The binder covers a helical surface of its target, a type II toxin-antitoxin system RelE/ParE family toxin from Coriobacteriia. Valine, methionine and tyrosine side chains form a nonpolar patch there, bordered by arginines and acidic residues. The binder is an 86-residue miniprotein that lays helix 1 across the patch and reaches the charged border with helix 2.

Target sequence: MAEAQQEYRDIVGYLVSMSRSEQAARNFMEEFDKQVNLVAENPELYGLSRVPELAERGYRCAPMNNYIALYKVADGQIVVCRIVHKSRDYARLL

Starting binder sequence: MTLEQQLAKYKRKERIVTFMIDVLKQQKADAKEAEKRARKEGSPDALAAAVRYREQAKSNAASIKKVKAELKVVLKKKAAVEKALS

Backbone model:
Amino acid sequence: MAEAQQEYRDIVGYLVSMSRSEQAARNFMEEFDKQVNLVAENPELYGLSRVPELAERGYRCAPMNNYIALYKVADGQIVVCRIVHKSRDYARLL
Amino acid sequence: MTLEQQLAKYKRKERIVTFMIDVLKQQKADAKEAEKRARKEGSPDALAAAVRYREQAKSNAASIKKVKAELKVVLKKKAAVEKALS
Repeated sequence: MAEAQQEYRDIVGYLVSMSRSEQAARNFMEEFDKQVNLVAENPELYGLSRVPELAERGYRCAPMNNYIALYKVADGQIVVCRIVHKSRDYARLL
Repeated sequence: MTLEQQLAKYKRKERIVTFMIDVLKQQKADAKEAEKRARKEGSPDALAAAVRYREQAKSNAASIKKVKAELKVVLKKKAAVEKALS
């Protein structure tokens, strides 16, 4: 989760700096909370990743508008492992 | 919306706004450090960069003030709901 925490912070910082308004960063944080709540209630809400290497390791992708949260279920809880822009080749991150 | 649902809403808003302030504060601090380094280097390009870093820190400070004002409103609304629940 340390990598995802840093990525979350970096994305918020980027969105704040790119816009003269804080609204883009607020929207990102609200969408993240929405997705985390949905996944916490139903950890298998989203299927395994379409990337074979990630699927084999149990990764799932929660959509977040322009971003994807890579998570897996461990010990009955969700663990958000990475948060990346959806255009990125995230198979290479793991 | 129930009072408990309203409380949860304001708690979420408080967390989001507080995190945003923290990010903005770090950006301001980083910009001030970058300005300091650029002025120490002293080349014409570095001095031009220092001006941009100074302006970035000023922009961050203005945003912090604005978001802190939002936090104050959120905290007032949260407190009102907590009182109604007590």

All structures here are computer models, and every effect on binding is predicted from them, not measured. Each mutant is made from, and compared with, the best design so far, called the incumbent.

## Mutant 1: K66R

K66R, on binder helix 2, is predicted to boost binding and is carried forward. Both lysine and arginine form a salt bridge with target E22. Arginine's broader charged group may meet the carboxylate more easily, though the contacts alone do not explain the gain.

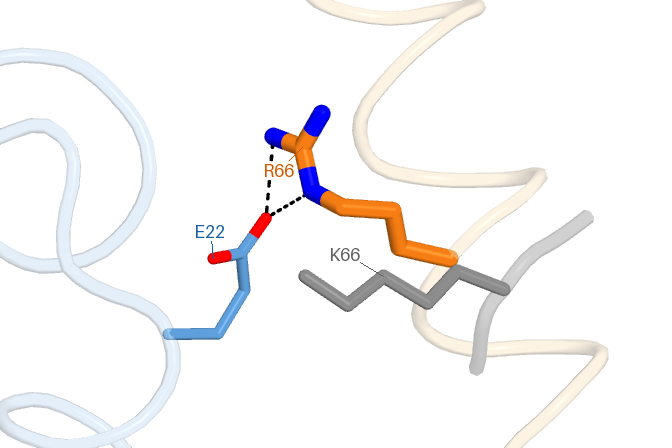
K66R beside target E22, with the old side chain in gray, the new one in orange and the target's residues in blue. Only one of the repeated predictions is pictured each time, with dashes for its possible hydrogen bonds; only those that persist from model to model count as bonds in the text.

## Mutant 2: V67I

The calculation is indifferent to V67I, so the incumbent stays. Either side chain rests against target E22 from helix 2, and the extra carbon finds no new partner. Elsewhere, binder V23 loses contact with target V12.

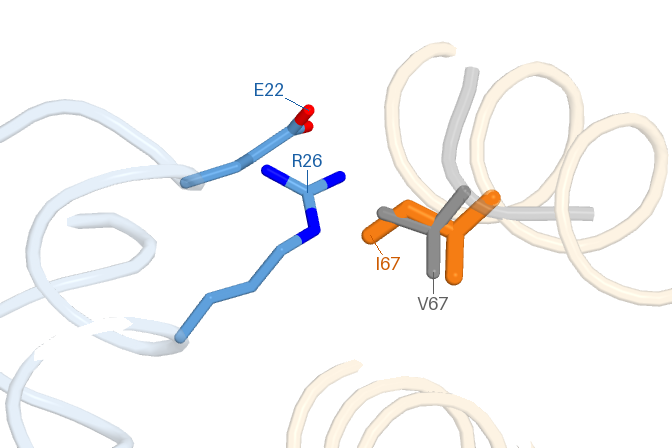
V67I with target E22 and R26.

## Mutant 3: M20L

M20L is computed to be favorable and joins the incumbent. From helix 1, leucine touches target E22 and M29 just as methionine does, while binder Q27 gains a hydrogen bond to target S17. Leucine plausibly fills the same space with less flexibility to lose on binding.

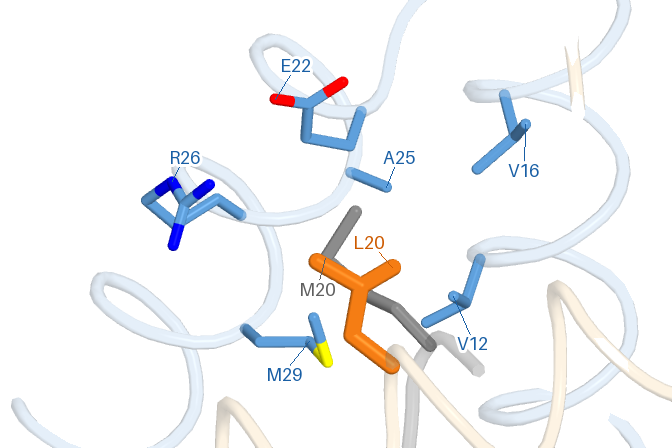
M20L among target V12, V16, E22, A25, R26 and M29.

## Mutant 4: L20Y

L20Y is predicted to diminish binding sharply and is dropped. Tyrosine keeps leucine's partners and also reaches target V16, but its neighbors pay: binder V23 leaves target R9, binder L24 leaves target V16, and binder S63 loses its hydrogen bond to target E22. Binder E70 also ends up near that like-charged glutamate. The ring is probably too bulky to let the helices sit as before.

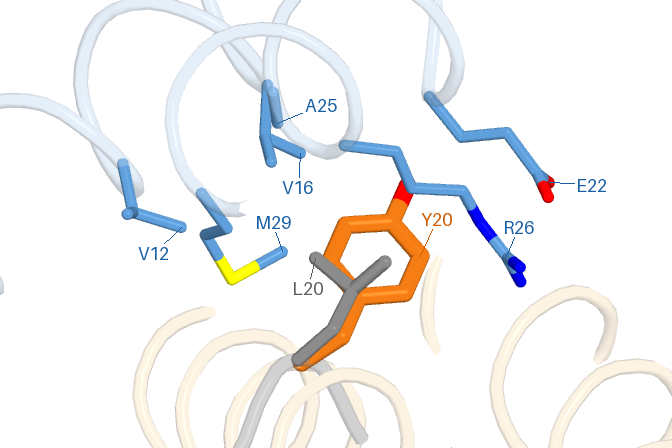
L20Y among target V12, V16, E22, A25, R26 and M29.

## Mutant 5: F19T

F19T, on helix 1, leaves predicted binding about the same and is not kept. Phenylalanine lies against target Y8, R9 and V12, whereas the small threonine touches target M29. Binder D22 loses its salt bridge to target R9, but binder R12 gains one to target E30, which may compensate.

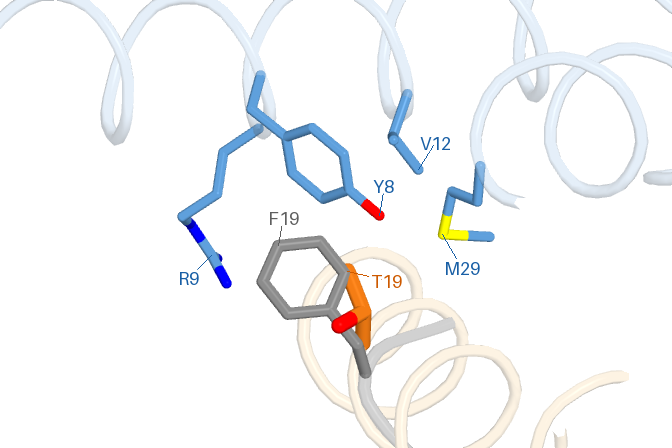
F19T with target Y8, R9, V12 and M29.

## Mutant 6: V67A

V67A is computed to be neutral, and valine stays. Alanine gives up the contact with target E22, and helix 1 adjusts, with binder L20 trading target M29 for R26 and binder L24 leaving target V16. Valine's contact appears to contribute little.

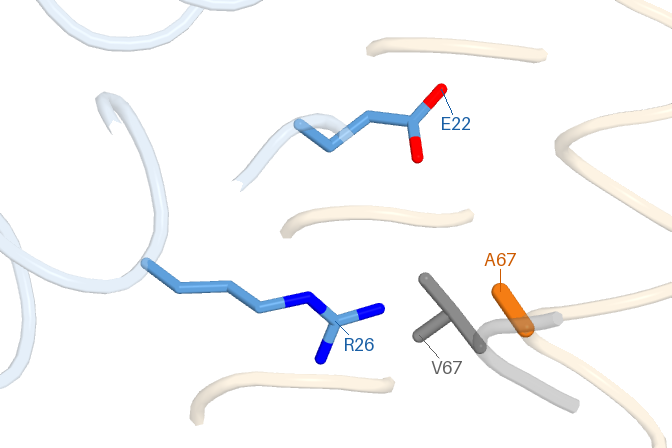
V67A with target E22 and R26.

## Mutant 7: A29E

A29E makes no appreciable difference to the calculation, so the incumbent stands. Neither alanine nor glutamate at this helix 1 position holds a steady contact with the target, which presumably leaves the new charge without a partner.

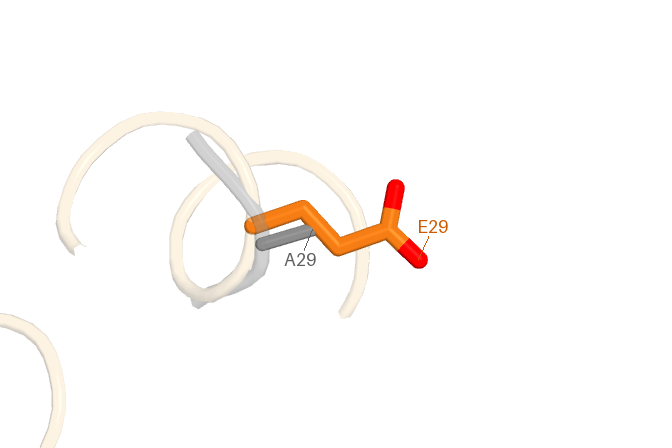
A29E on the binder, with no target residue close enough to draw.

## Mutant 8: L20F

The calculation strongly disfavors L20F, and leucine remains. Beyond target E22 and M29, the ring touches V12, V16, A25 and R26. However, binder R15 loses its salt bridge to target D33, and binder Q27 its hydrogen bond to target S17. As with tyrosine, a large ring seems to gain local contacts by disturbing the surrounding fit.

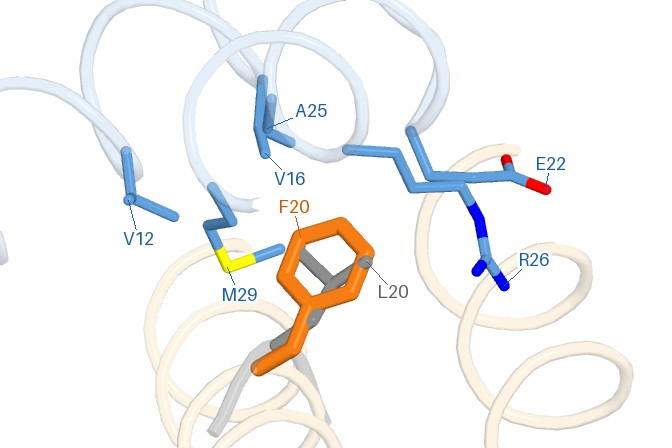
L20F among target V12, V16, E22, A25, R26 and M29.

## Mutant 9: F19V

Predicted binding holds level with F19V, which is not adopted. Valine retains target Y8 and picks up M29, while giving up R9 and V12. Together with threonine, it suggests that binder position 19 can manage without a ring.

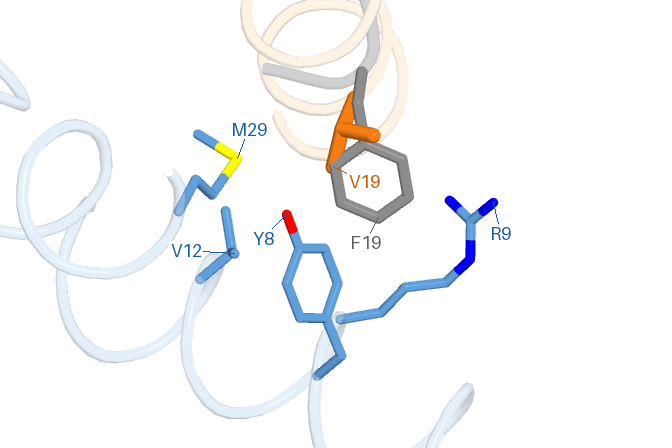
F19V with target Y8, R9, V12 and M29.

## Mutant 10: E70F

E70F, on helix 2, is computed to be highly unfavorable and is discarded. Glutamate forms a salt bridge with target R26, while phenylalanine only leans against it. With no other contact changing, the likely cost is depriving that arginine of a polar partner.

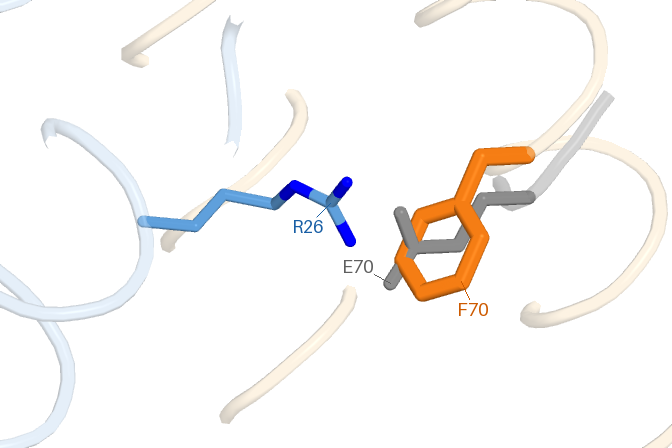
E70F beside target R26.

## Mutant 11: L24Y

L24Y is favored by the calculation and enters the incumbent. On helix 1, tyrosine preserves leucine's contact with target V16 and extends to target E22, touching it and forming a hydrogen bond. A ring tipped with a hydroxyl seems suited to this boundary between nonpolar and charged surface.

The surroundings shift too. Binder Q27 and S63 lose their hydrogen bonds to target S17 and E22, respectively, and binder V67 eases away from target E22. Target R26 now touches binder L20 and lies near the like charge of binder R66.

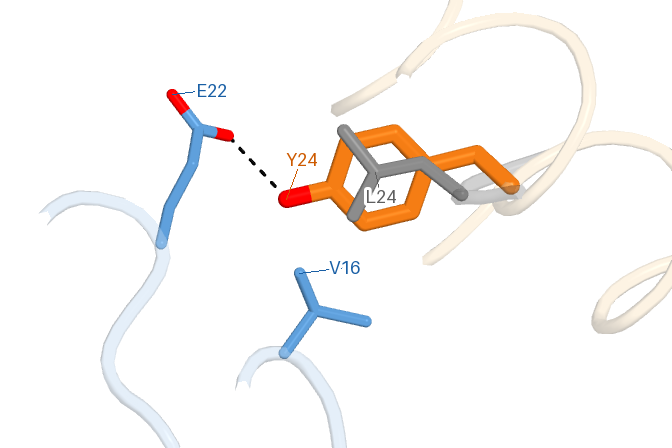
L24Y with target V16 and E22.

## Mutant 12: V67S

V67S is neither favored nor disfavored by the calculation, and is left behind. Valine now only grazes target E22 and R26, and serine grazes E22 alone, so there is probably little to lose. Binder Y24 also stops resting against target E22, without evident cost.

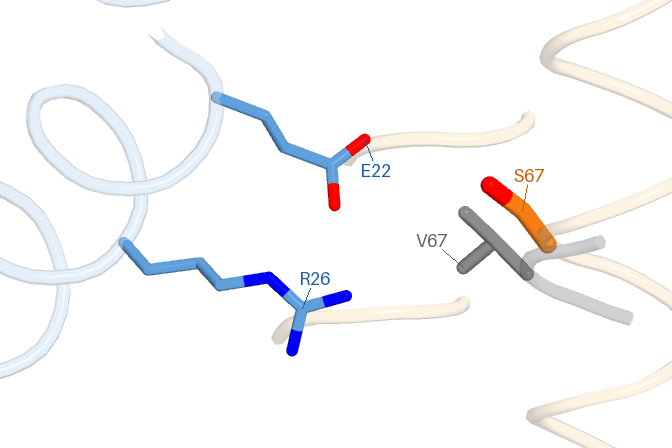
V67S with target E22 and R26.

## Mutant 13: K58G

With K58G, predicted binding is essentially unchanged, and lysine stays. Neither residue makes lasting contact with the target from this spot on helix 2. Glycine generally destabilizes helices, a cost that an interface prediction may not capture.

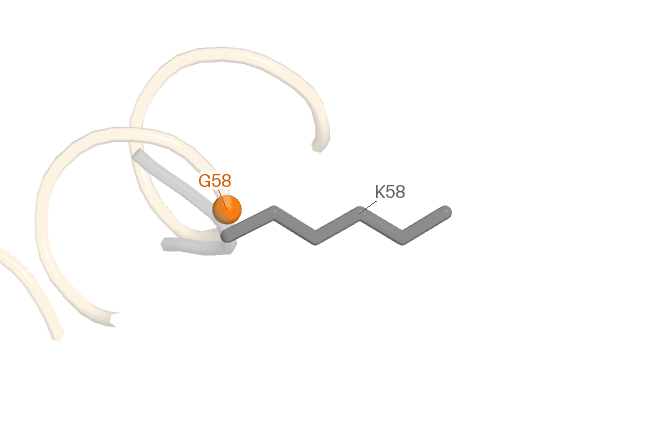
K58G on the binder, with no target residue close enough to draw.

## Mutant 14: V67R

V67R is computed to be about even with the incumbent and does not replace it. Unlike valine, arginine settles against target E22 and forms a salt bridge. But binder R66 loses its own bridge to that residue, and the new charge sits near target R26, so gains and losses may cancel.

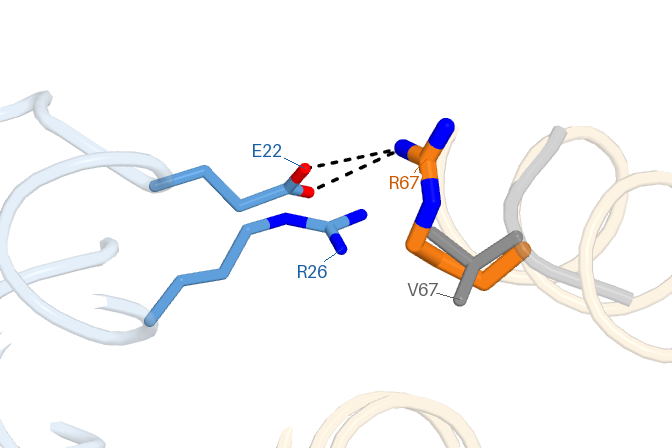
V67R with target E22 and R26.

## Mutant 15: E70Q

The calculation treats E70Q as neutral, and glutamate is retained. The salt bridge to target R26 becomes a hydrogen bond. Set beside E70F, this suggests that the arginine needs a polar partner here, though not necessarily a charged one.

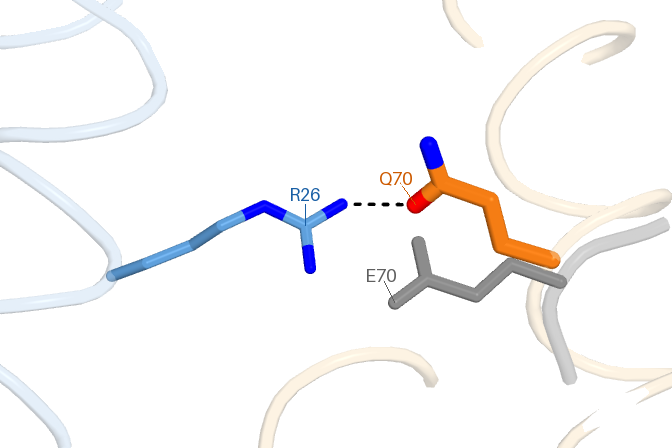
E70Q beside target R26.

## Mutant 16: R66K

R66K has no clear effect on predicted binding, so arginine stays. Lysine keeps the salt bridge to target E22 and avoids the close approach to target R26. That approach appears with L24Y, and its repulsion may offset the advantage arginine shows in the first mutant.

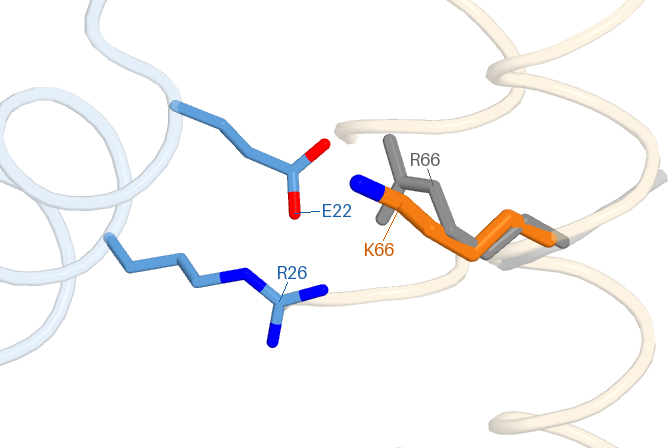
R66K with target E22 and R26.

## Mutant 17: I16Y

I16Y is predicted to bind about as well as the incumbent and is not taken up. On helix 1, tyrosine keeps isoleucine's contacts with target M29 and E30 and adds a hydrogen bond to target D33. Binder R12 loses contact with that aspartate and binder E70 nears target E22, possibly cancelling the benefit.

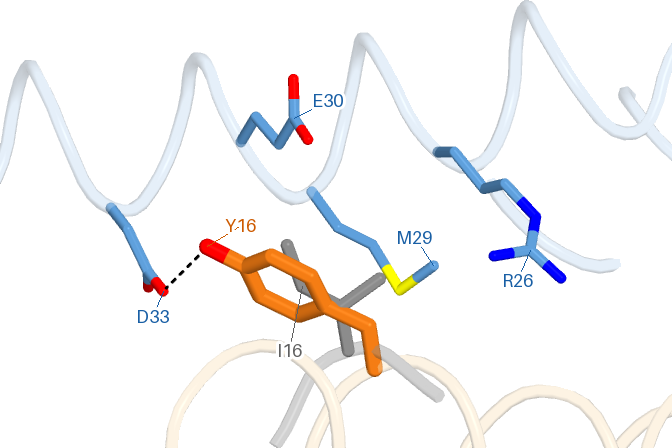
I16Y with target R26, M29, E30 and D33.

## Mutant 18: V67E

V67E is predicted to diminish binding greatly and is rejected. Where valine barely reaches the target, glutamate forms a salt bridge with target R26, but binder E70 loses its own. The new carboxylate also lies close to target E22, against which binder Y24 no longer rests. Repulsion with no net gain in salt bridges is a plausible cause, although the contacts do not fully explain why the similar trade in V67R is tolerated.

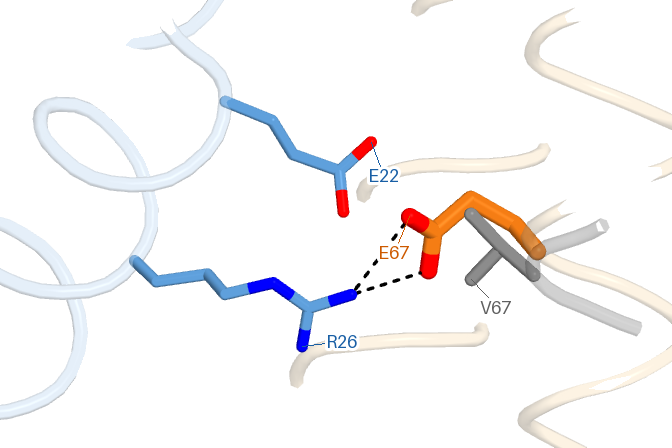
V67E with target E22 and R26.

## What the target wants

The best design carries the replacements M20L+L24Y+K66R. The calculation strongly favors it over the start, and its interface is modelled with confidence.

Final binder sequence: MTLEQQLAKYKRKERIVTFLIDVYKQQKADAKEAEKRARKEGSPDALAAAVRYREQAKSNAASIKRVKAELKVVLKKKAAVEKALS

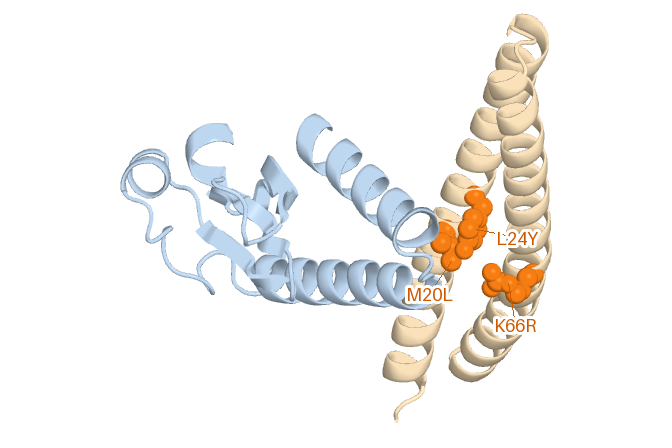
The whole final complex, with the target in pale blue, the binder in pale orange and the side chains that differ from the start as orange spheres.

On the nonpolar patch, the predictions favor a medium-sized aliphatic side chain at binder position 20, with leucine ahead of methionine against target M29. At position 24 they favor tyrosine, which spans target V16 and E22. Binder I16, F19 and V23 complete the packing, with position 16 accepting tyrosine and position 19 accepting valine or threonine.

Along the charged border, they favor a positive residue at binder position 66 for target E22, and glutamate or glutamine at position 70 for target R26. Binder R12, R15 and D22 form salt bridges with target E30, D33 and R9, respectively, and binder Q27 hydrogen-bonds to the backbone of target G13, though no replacement tests these directly.

The predictions argue against phenylalanine or tyrosine at binder position 20, phenylalanine at 70, and glutamate at the otherwise tolerant position 67.